Designing a minibinder against Corynebacterium acyl carrier protein

A serine flanked by an aspartate and a leucine is the signature residue of acyl carrier proteins, holding the arm that carries growing fatty acid chains. The target here was the acyl carrier protein from Corynebacterium, and the starting design was a helical minibinder of 74 residues. All structures and outcomes below came from prediction, and none was measured.

Target sequence: MANDTTGISESAKQKLAAAMGGNAAQTSDAKAPESTEERVVSIVEDATGISREEISPKSSLDEDLSVDSLTLVDIAVRLEEEFNVEIEDEAINKIATVGQLVKLVEMRIS

Starting binder sequence: SPPNLSGMSPEELREFRILAFLRGLKMFKKAYKIDPSVDPDEFAERYRDYLSDDLFREFRELLYKYVERVRAAQ

The predicted pose of the binder on its target:
Amino acid sequence: MANDTTGISESAKQKLAAAMGGNAAQTSDAKAPESTEERVVSIVEDATGISREEISPKSSLDEDLSVDSLTLVDIAVRLEEEFNVEIEDEAINKIATVGQLVKLVEMRIS
Amino acid sequence: SPPNLSGMSPEELREFRILAFLRGLKMFKKAYKIDPSVDPDEFAERYRDYLSDDLFREFRELLYKYVERVRAAQ
Repeated sequence: MANDTTGISESAKQKLAAAMGGNAAQTSDAKAPESTEERVVSIVEDATGISREEISPKSSLDEDLSVDSLTLVDIAVRLEEEFNVEIEDEAINKIATVGQLVKLVEMRIS
Repeated sequence: SPPNLSGMSPEELREFRILAFLRGLKMFKKAYKIDPSVDPDEFAERYRDYLSDDLFREFRELLYKYVERVRAAQ
């Protein structure tokens, strides 16, 4: 990391050479970190067996994804572990869609 | 000691039991993950006074179903 407030021209040359030296791993690793939504959808996909291409924020957990009580609790526990948050039973009972689930998680981590 | 259910409307009581049901399932999964020797019958009895007879039966069945899923995945 360059100290731009105290930058030295030799340091800048080395950093430029390293970047131009085909640091493809940095370019390849320039993918954005997984969003909260992506991580939640991954957990829903794993718990339901339904491909993420068929999961959208408007997807109903009950009607579209056939999430029963056991699966819903499984998802909730996995989300608590993944994001290190607590999801109250009252909140779990009120969630109807994937988008609501994502927003619930976002509110807990912010 | 048993929960105090007096004063609840029918809708409040139904919601209370659904929440207890979900809480119990969540707690069993966490406990079983730490200690697979947890007895589903003994665990379920903690919730008997929180659930209707029908919900208690389903609760108990789901605890055993979870145990079977975990064992089959080994």

Each mutant was made from the best design so far, called the reference, and compared with it. All substitutions were in the binder. The first reference was the starting design, which could not be placed on the target with confidence.

1. Ile18→Ser/Lys65→Met was predicted to bind worse than the reference. It removed a hydrophobic side chain from helix 1 and a positive charge from helix 3. Neither design had a reliable position on the target, so contacts could not explain the drop.

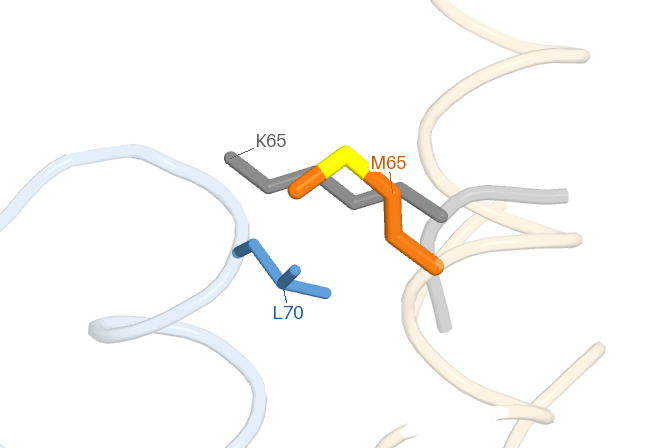
Lys65→Met near target Leu70, with the old side chain in gray, the new one in orange and the target residue in blue. In every panel, a dashed line is a polar contact in that particular model; a bond that most other predictions lack is treated as absent in the text.

2. Arg23→Ile/Leu25→Glu scored below the reference. In helix 1, a basic residue became hydrophobic and a hydrophobic one became acidic. The added negative charge may have suited this acidic target poorly, although the binding mode remained uncertain.

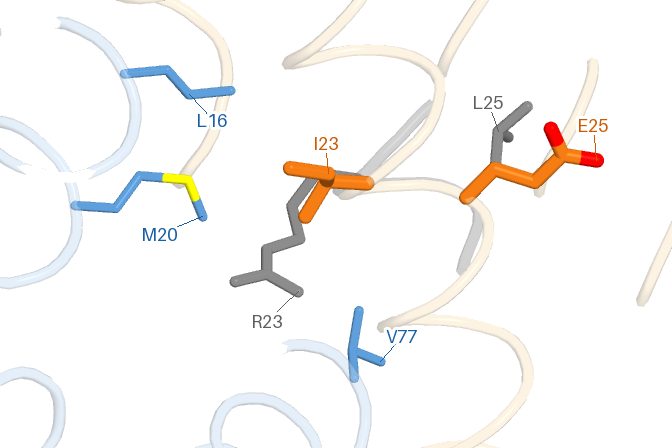
Arg23→Ile/Leu25→Glu with target Leu16, Met20 and Val77, the old binder overlaid on the new pose.

3. Lys26→Val/Lys29→Arg was expected to reduce affinity. Arginine kept the charge at position 29, while valine removed it at 26 and put a branched residue with modest helix propensity into helix 1. There was no dependable model of the complex to show which mattered.

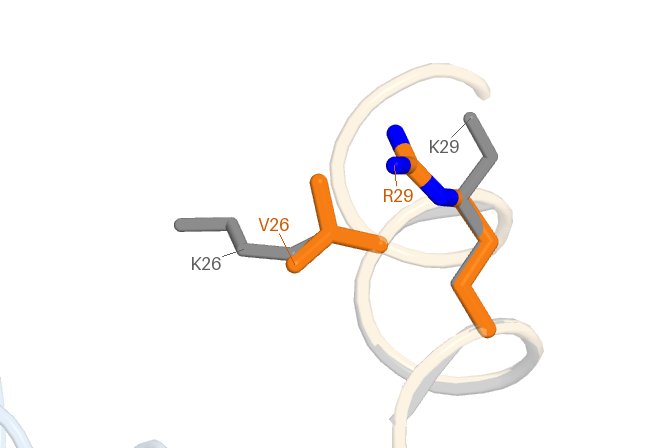
Lys26→Val/Lys29→Arg, the old binder overlaid on the new pose, with no target residue near enough to draw.

4. Arg14→Glu/Lys30→Tyr was predicted to be harmful. The pair reversed one charge in helix 1 and replaced another with an aromatic ring. The binder still had no settled placement, and neither substitution could be blamed alone.

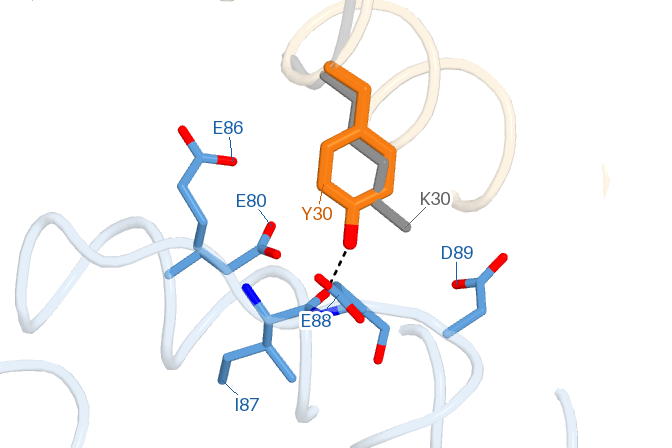
Lys30→Tyr with target Glu80, Glu86, Ile87, Glu88 and Asp89, the old binder overlaid on the new pose.

5. With Glu15→Trp/Leu25→Phe, predicted binding worsened. Both substitutions put large aromatic groups on helix 1. Such rings can bury considerable surface when they meet a matching hollow, but no convincing interface emerged.

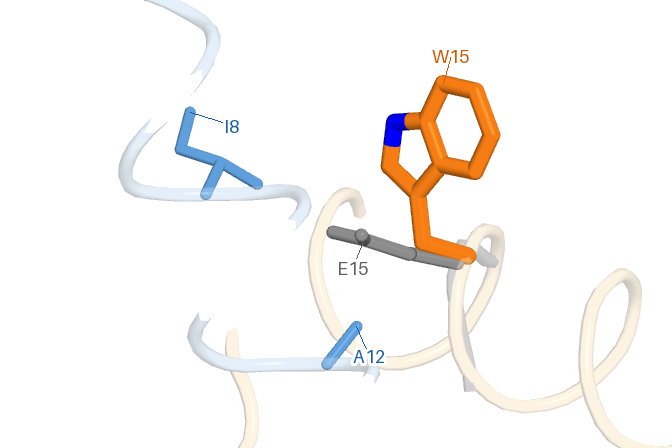
Glu15→Trp with target Ile8 and Ala12, the old binder overlaid on the new pose.

6. Leu19→Ser/Lys65→Gln scored below the starting design. Neutral polar residues replaced a hydrophobic one in helix 1 and a basic one in helix 3. The docking was too uncertain to tie the loss to a contact.

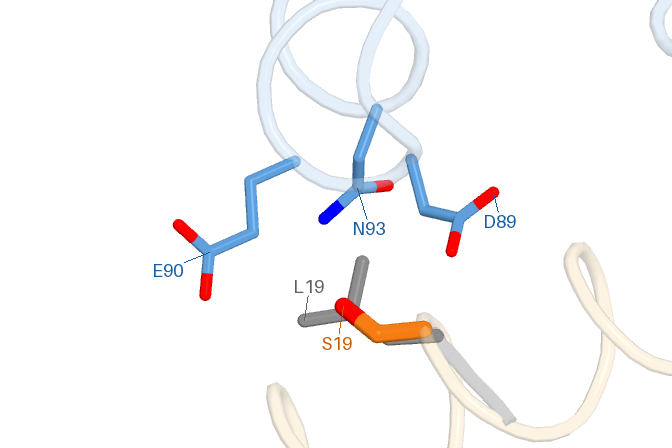
Leu19→Ser with target Asp89, Glu90 and Asn93.

7. Arg23→Glu/Arg69→Gln was expected to lower affinity. Helices 1 and 3 each lost an arginine, making the binder's net charge more negative. Poorer electrostatic matching was a possible cause, with no trustworthy interface to support it.

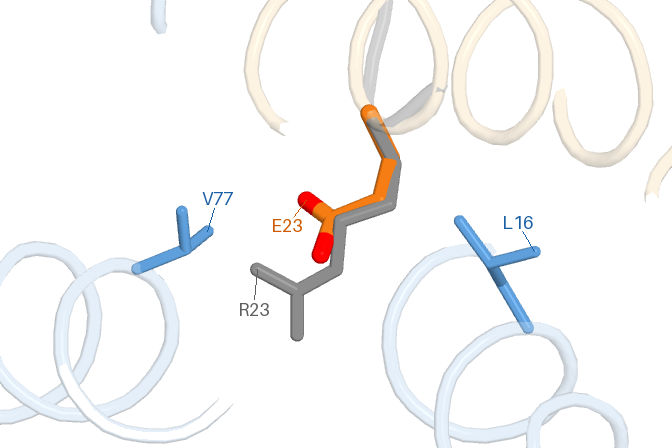
Arg23→Glu with target Leu16 and Val77, the old binder overlaid on the new pose.

8. For Phe21→Ser/Lys65→Glu, the prediction was worse binding. Shrinking a phenylalanine to serine can loosen a small protein's own packing, and the second substitution reversed a charge on helix 3. How the binder met the target stayed unresolved.

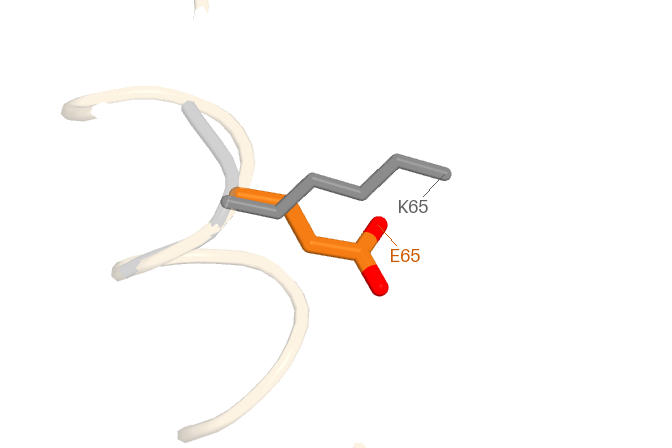
Lys65→Glu, the old binder overlaid on the new pose, with no target residue within drawing range.

9. Glu15→Ile/Lys30→Arg was predicted to be harmful. Helix 1 lost an acid and kept its positive charge at position 30, without finding a clear site. Simply making the binder more positive did not appear to be enough.

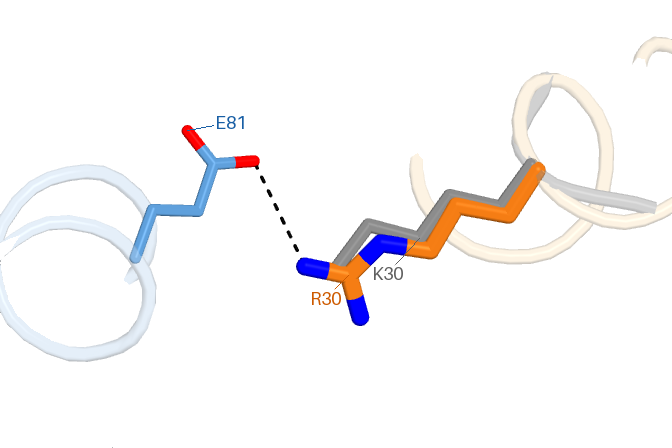
Lys30→Arg with target Glu81, the old binder overlaid on the new pose.

10. Arg23→Glu/Leu62→Tyr scored below the reference. It combined a charge reversal in helix 1 with a larger, aromatic side chain in helix 3, and gave no reliable contacts to interpret. The starting design remained the reference.

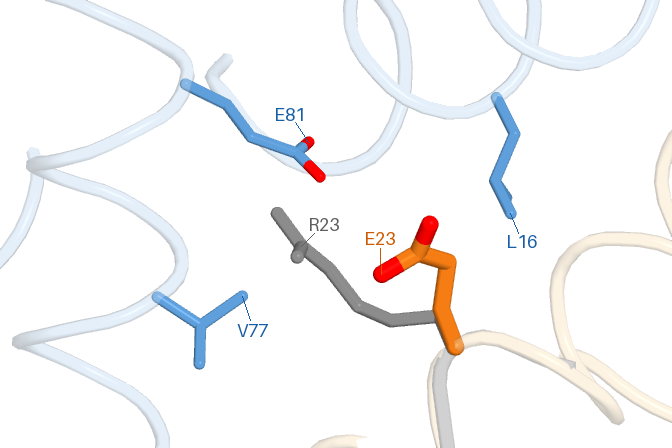
Arg23→Glu with target Leu16, Val77 and Glu81, the old binder overlaid on the new pose.

11. Lys30→Tyr/Leu62→Asn was predicted to bind better, and became the new reference. The binder now took a defined position. Its Tyr30, on helix 1, lay against target Val77 and hydrogen-bonded to target Glu80, while Asn62 on helix 3 only grazed target Leu70. Tyrosine plausibly suited this spot by offering a ring to the valine and a hydroxyl to the acid. Yet the same tyrosine had been part of the lower-scoring mutant 4, so its partner substitution mattered. Glu14 may have masked a benefit there, or replacing Leu62 may have contributed here.

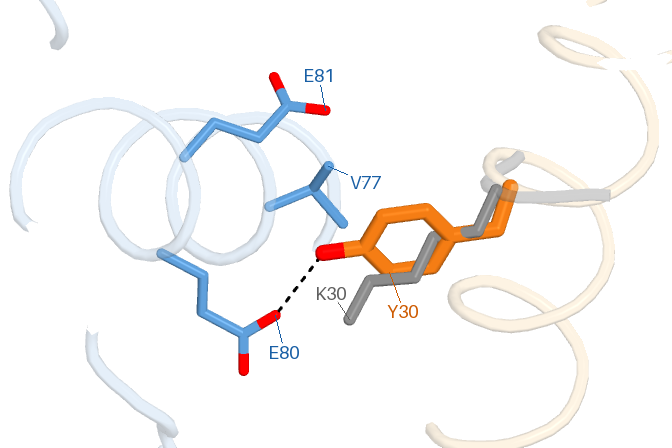
Lys30→Tyr with target Val77, Glu80 and Glu81.

12. Lys65→Arg/Glu68→Ala was expected to reduce affinity relative to the new reference. On helix 3, Lys65 had rested against target Leu70, while Glu68 had made no consistent contact with the target. After the substitutions, the binder's placement became uncertain again. Arginine's broad, flat tip may have fitted less well than lysine, or the binder's Glu68 may have supported its own helix. Neither substitution was kept.

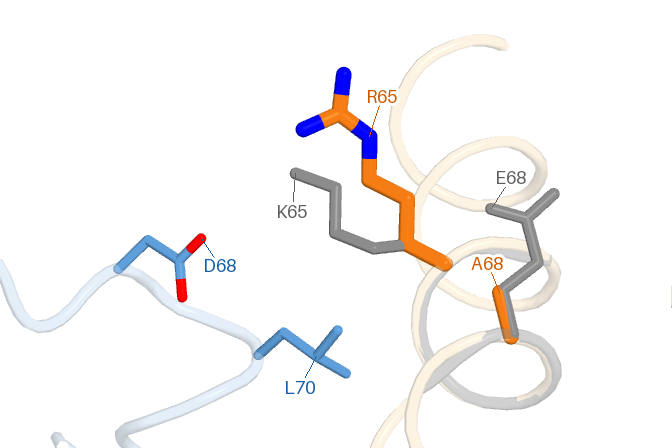
Binder Lys65→Arg/Glu68→Ala with target Asp68 and Leu70, the mutant overlaid on the reference pose.

13. Arg23→Ser/Lys29→Ile scored far above the reference, and both substitutions were carried forward. In helix 1, Arg23 had formed a salt bridge with target Asp89, which the short Ser23 only brushed. Lys29 had lain against target Val73 and Asp74, forming a salt bridge with the latter. Ile29 gave up that bridge, kept both packing contacts and also reached target Val77. Elsewhere, binder Tyr30 gained contact with target Glu81, and binder Asn62 settled against target Leu70. A reasonable inference is that isoleucine covered the two valines well enough to outweigh the lost charge pairs. Removing the bulky arginine may also have helped the helix seat itself, and the two effects were not separated.

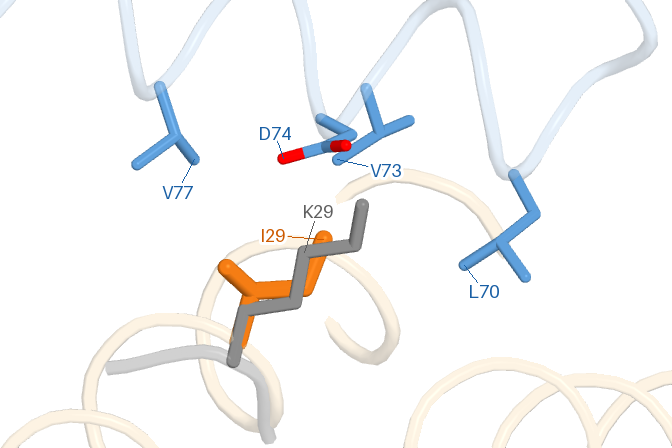
Lys29→Ile with target Leu70, Val73, Asp74 and Val77.

14. Leu19→Lys/Lys33→Met was predicted to be harmful and was dropped. Both positions lay on helix 1. Leu19 had packed against target Asp89 and Glu90, but lysine hardly touched them despite its complementary charge. Lys33 had formed a salt bridge with target Glu81, whereas methionine made only glancing contact with that acid and target Val77. Looser contact at either end of the helix's binding face could have caused the decline.

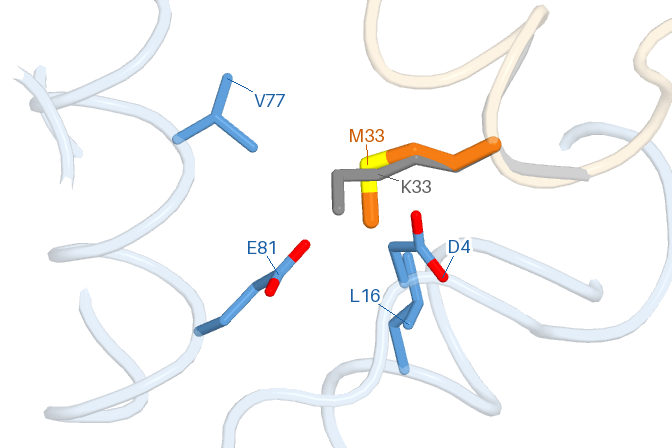
Lys33→Met with target Asp4, Leu16, Val77 and Glu81, the old binder overlaid on the new pose.

15. Leu19→Phe/Lys33→Met was predicted to bind worse, leaving the reference unchanged. Phenylalanine retained leucine's packing against target Glu90 but not Asp89. Met33 again lacked the bridge to target Glu81 and only skimmed target Val77. A new salt bridge from binder Lys26 to target Asp89 apparently did not compensate. The methionine shared with mutant 14 was a natural suspect, but position 19 had changed both times.

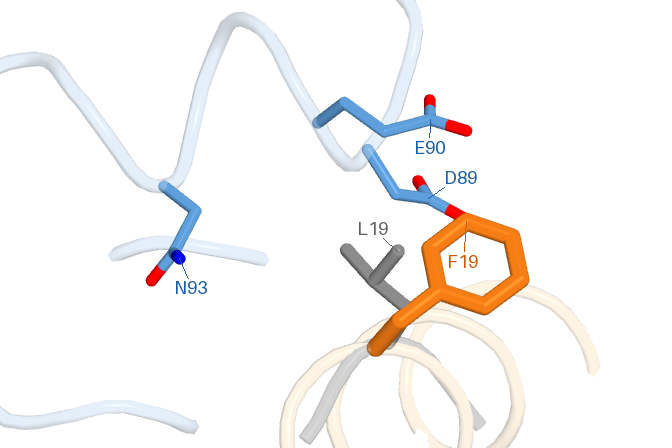
Leu19→Phe with target Asp89, Glu90 and Asn93.

16. Lys33→Asp/Arg69→His was predicted to be harmless, scoring about level with the reference, and was not adopted. Asp33 lost lysine's bridge to target Glu81 and put a like charge near it, but formed its own salt bridge with target Arg78. On helix 3, Arg69 had packed against target Leu70 and hydrogen-bonded to target Thr71, while histidine merely brushed target Asp74. Binder Tyr66 gained a hydrogen bond to target Arg78. The new interactions may have balanced the losses, which suggested that position 33 could use either charge, given a partner.

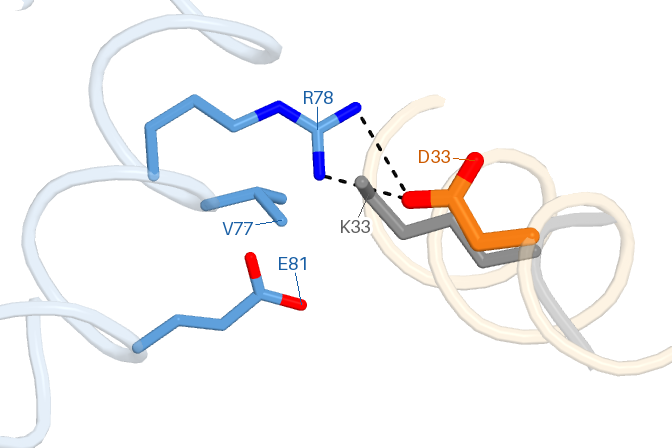
Lys33→Asp with target Val77, Arg78 and Glu81.

17. Ser23→Glu/Leu25→Ile left expected affinity about the same, so the reference stood. In helix 1, Glu23 made fuller contact with target Asp89 than serine had, at the price of bringing two negative charges together. Leu25 had reached target Ser69, Leu70 and Val73, and isoleucine kept only Val73. Either the gains and losses offset each other, or the altered contacts mattered little.

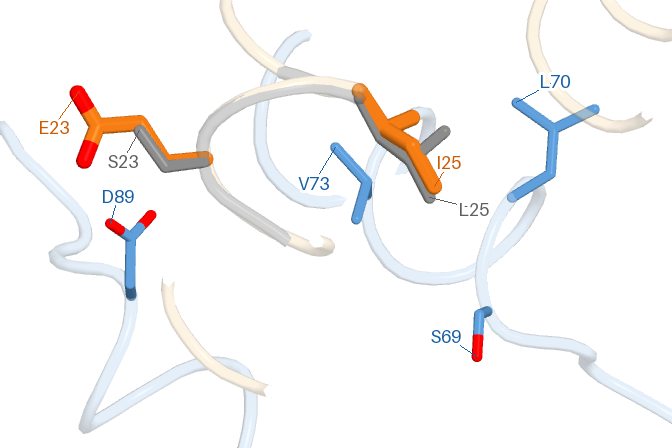
Ser23→Glu/Leu25→Ile with target Ser69, Leu70, Val73 and Asp89.

The best design was mutant 13, which carried Arg23→Ser/Lys29→Ile/Lys30→Tyr/Leu62→Asn relative to the start. It was predicted to bind far better than the starting design, with a confidently modelled interface.

Final binder sequence: SPPNLSGMSPEELREFRILAFLSGLKMFIYAYKIDPSVDPDEFAERYRDYLSDDLFREFRENLYKYVERVRAAQ

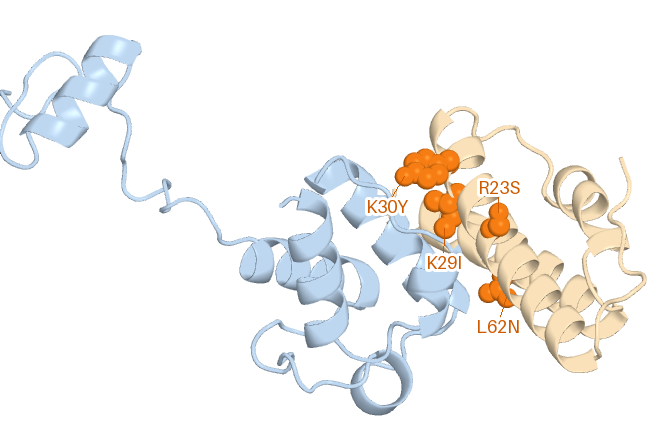
The final complex, with the target in pale blue, the binder in pale orange and the side chains that differ from the start as orange spheres.

The predictions favored a binder that covered the target's hydrophobic Leu70, Val73 and Val77 and met the surrounding acids with polar groups. On binder helix 1, that meant aliphatic side chains at 25 and 29, both against target Val73, and a tyrosine at 30 spanning target Val77, Glu80 and Glu81. Binder Lys26 served both purposes, lying against target Val73 while forming a salt bridge with target Glu80 and a hydrogen bond to the backbone of target Ile87. Binder Leu19 extended the interface to target Asp89 and Glu90, and binder Leu22 to target Asn93. Position 33 appeared to prefer a charged residue able to form a salt bridge.

Helix 3 gathered Asn62, Lys65, Tyr66 and Arg69 around target Leu70. The long basic side chains also reached its neighbors, with Lys65 pairing with target Asp68 and Arg69 with target Thr71, although histidine at 69 was tolerated alongside Asp33.

The predictions disfavored every mutant that replaced binder Leu19 or Lys65, or put methionine at 33, though each carried a second substitution. They also gave no support to matching every target acid with a positive charge: the largest predicted gain came when two salt bridges were given up and packing over the target's hydrophobic patch increased.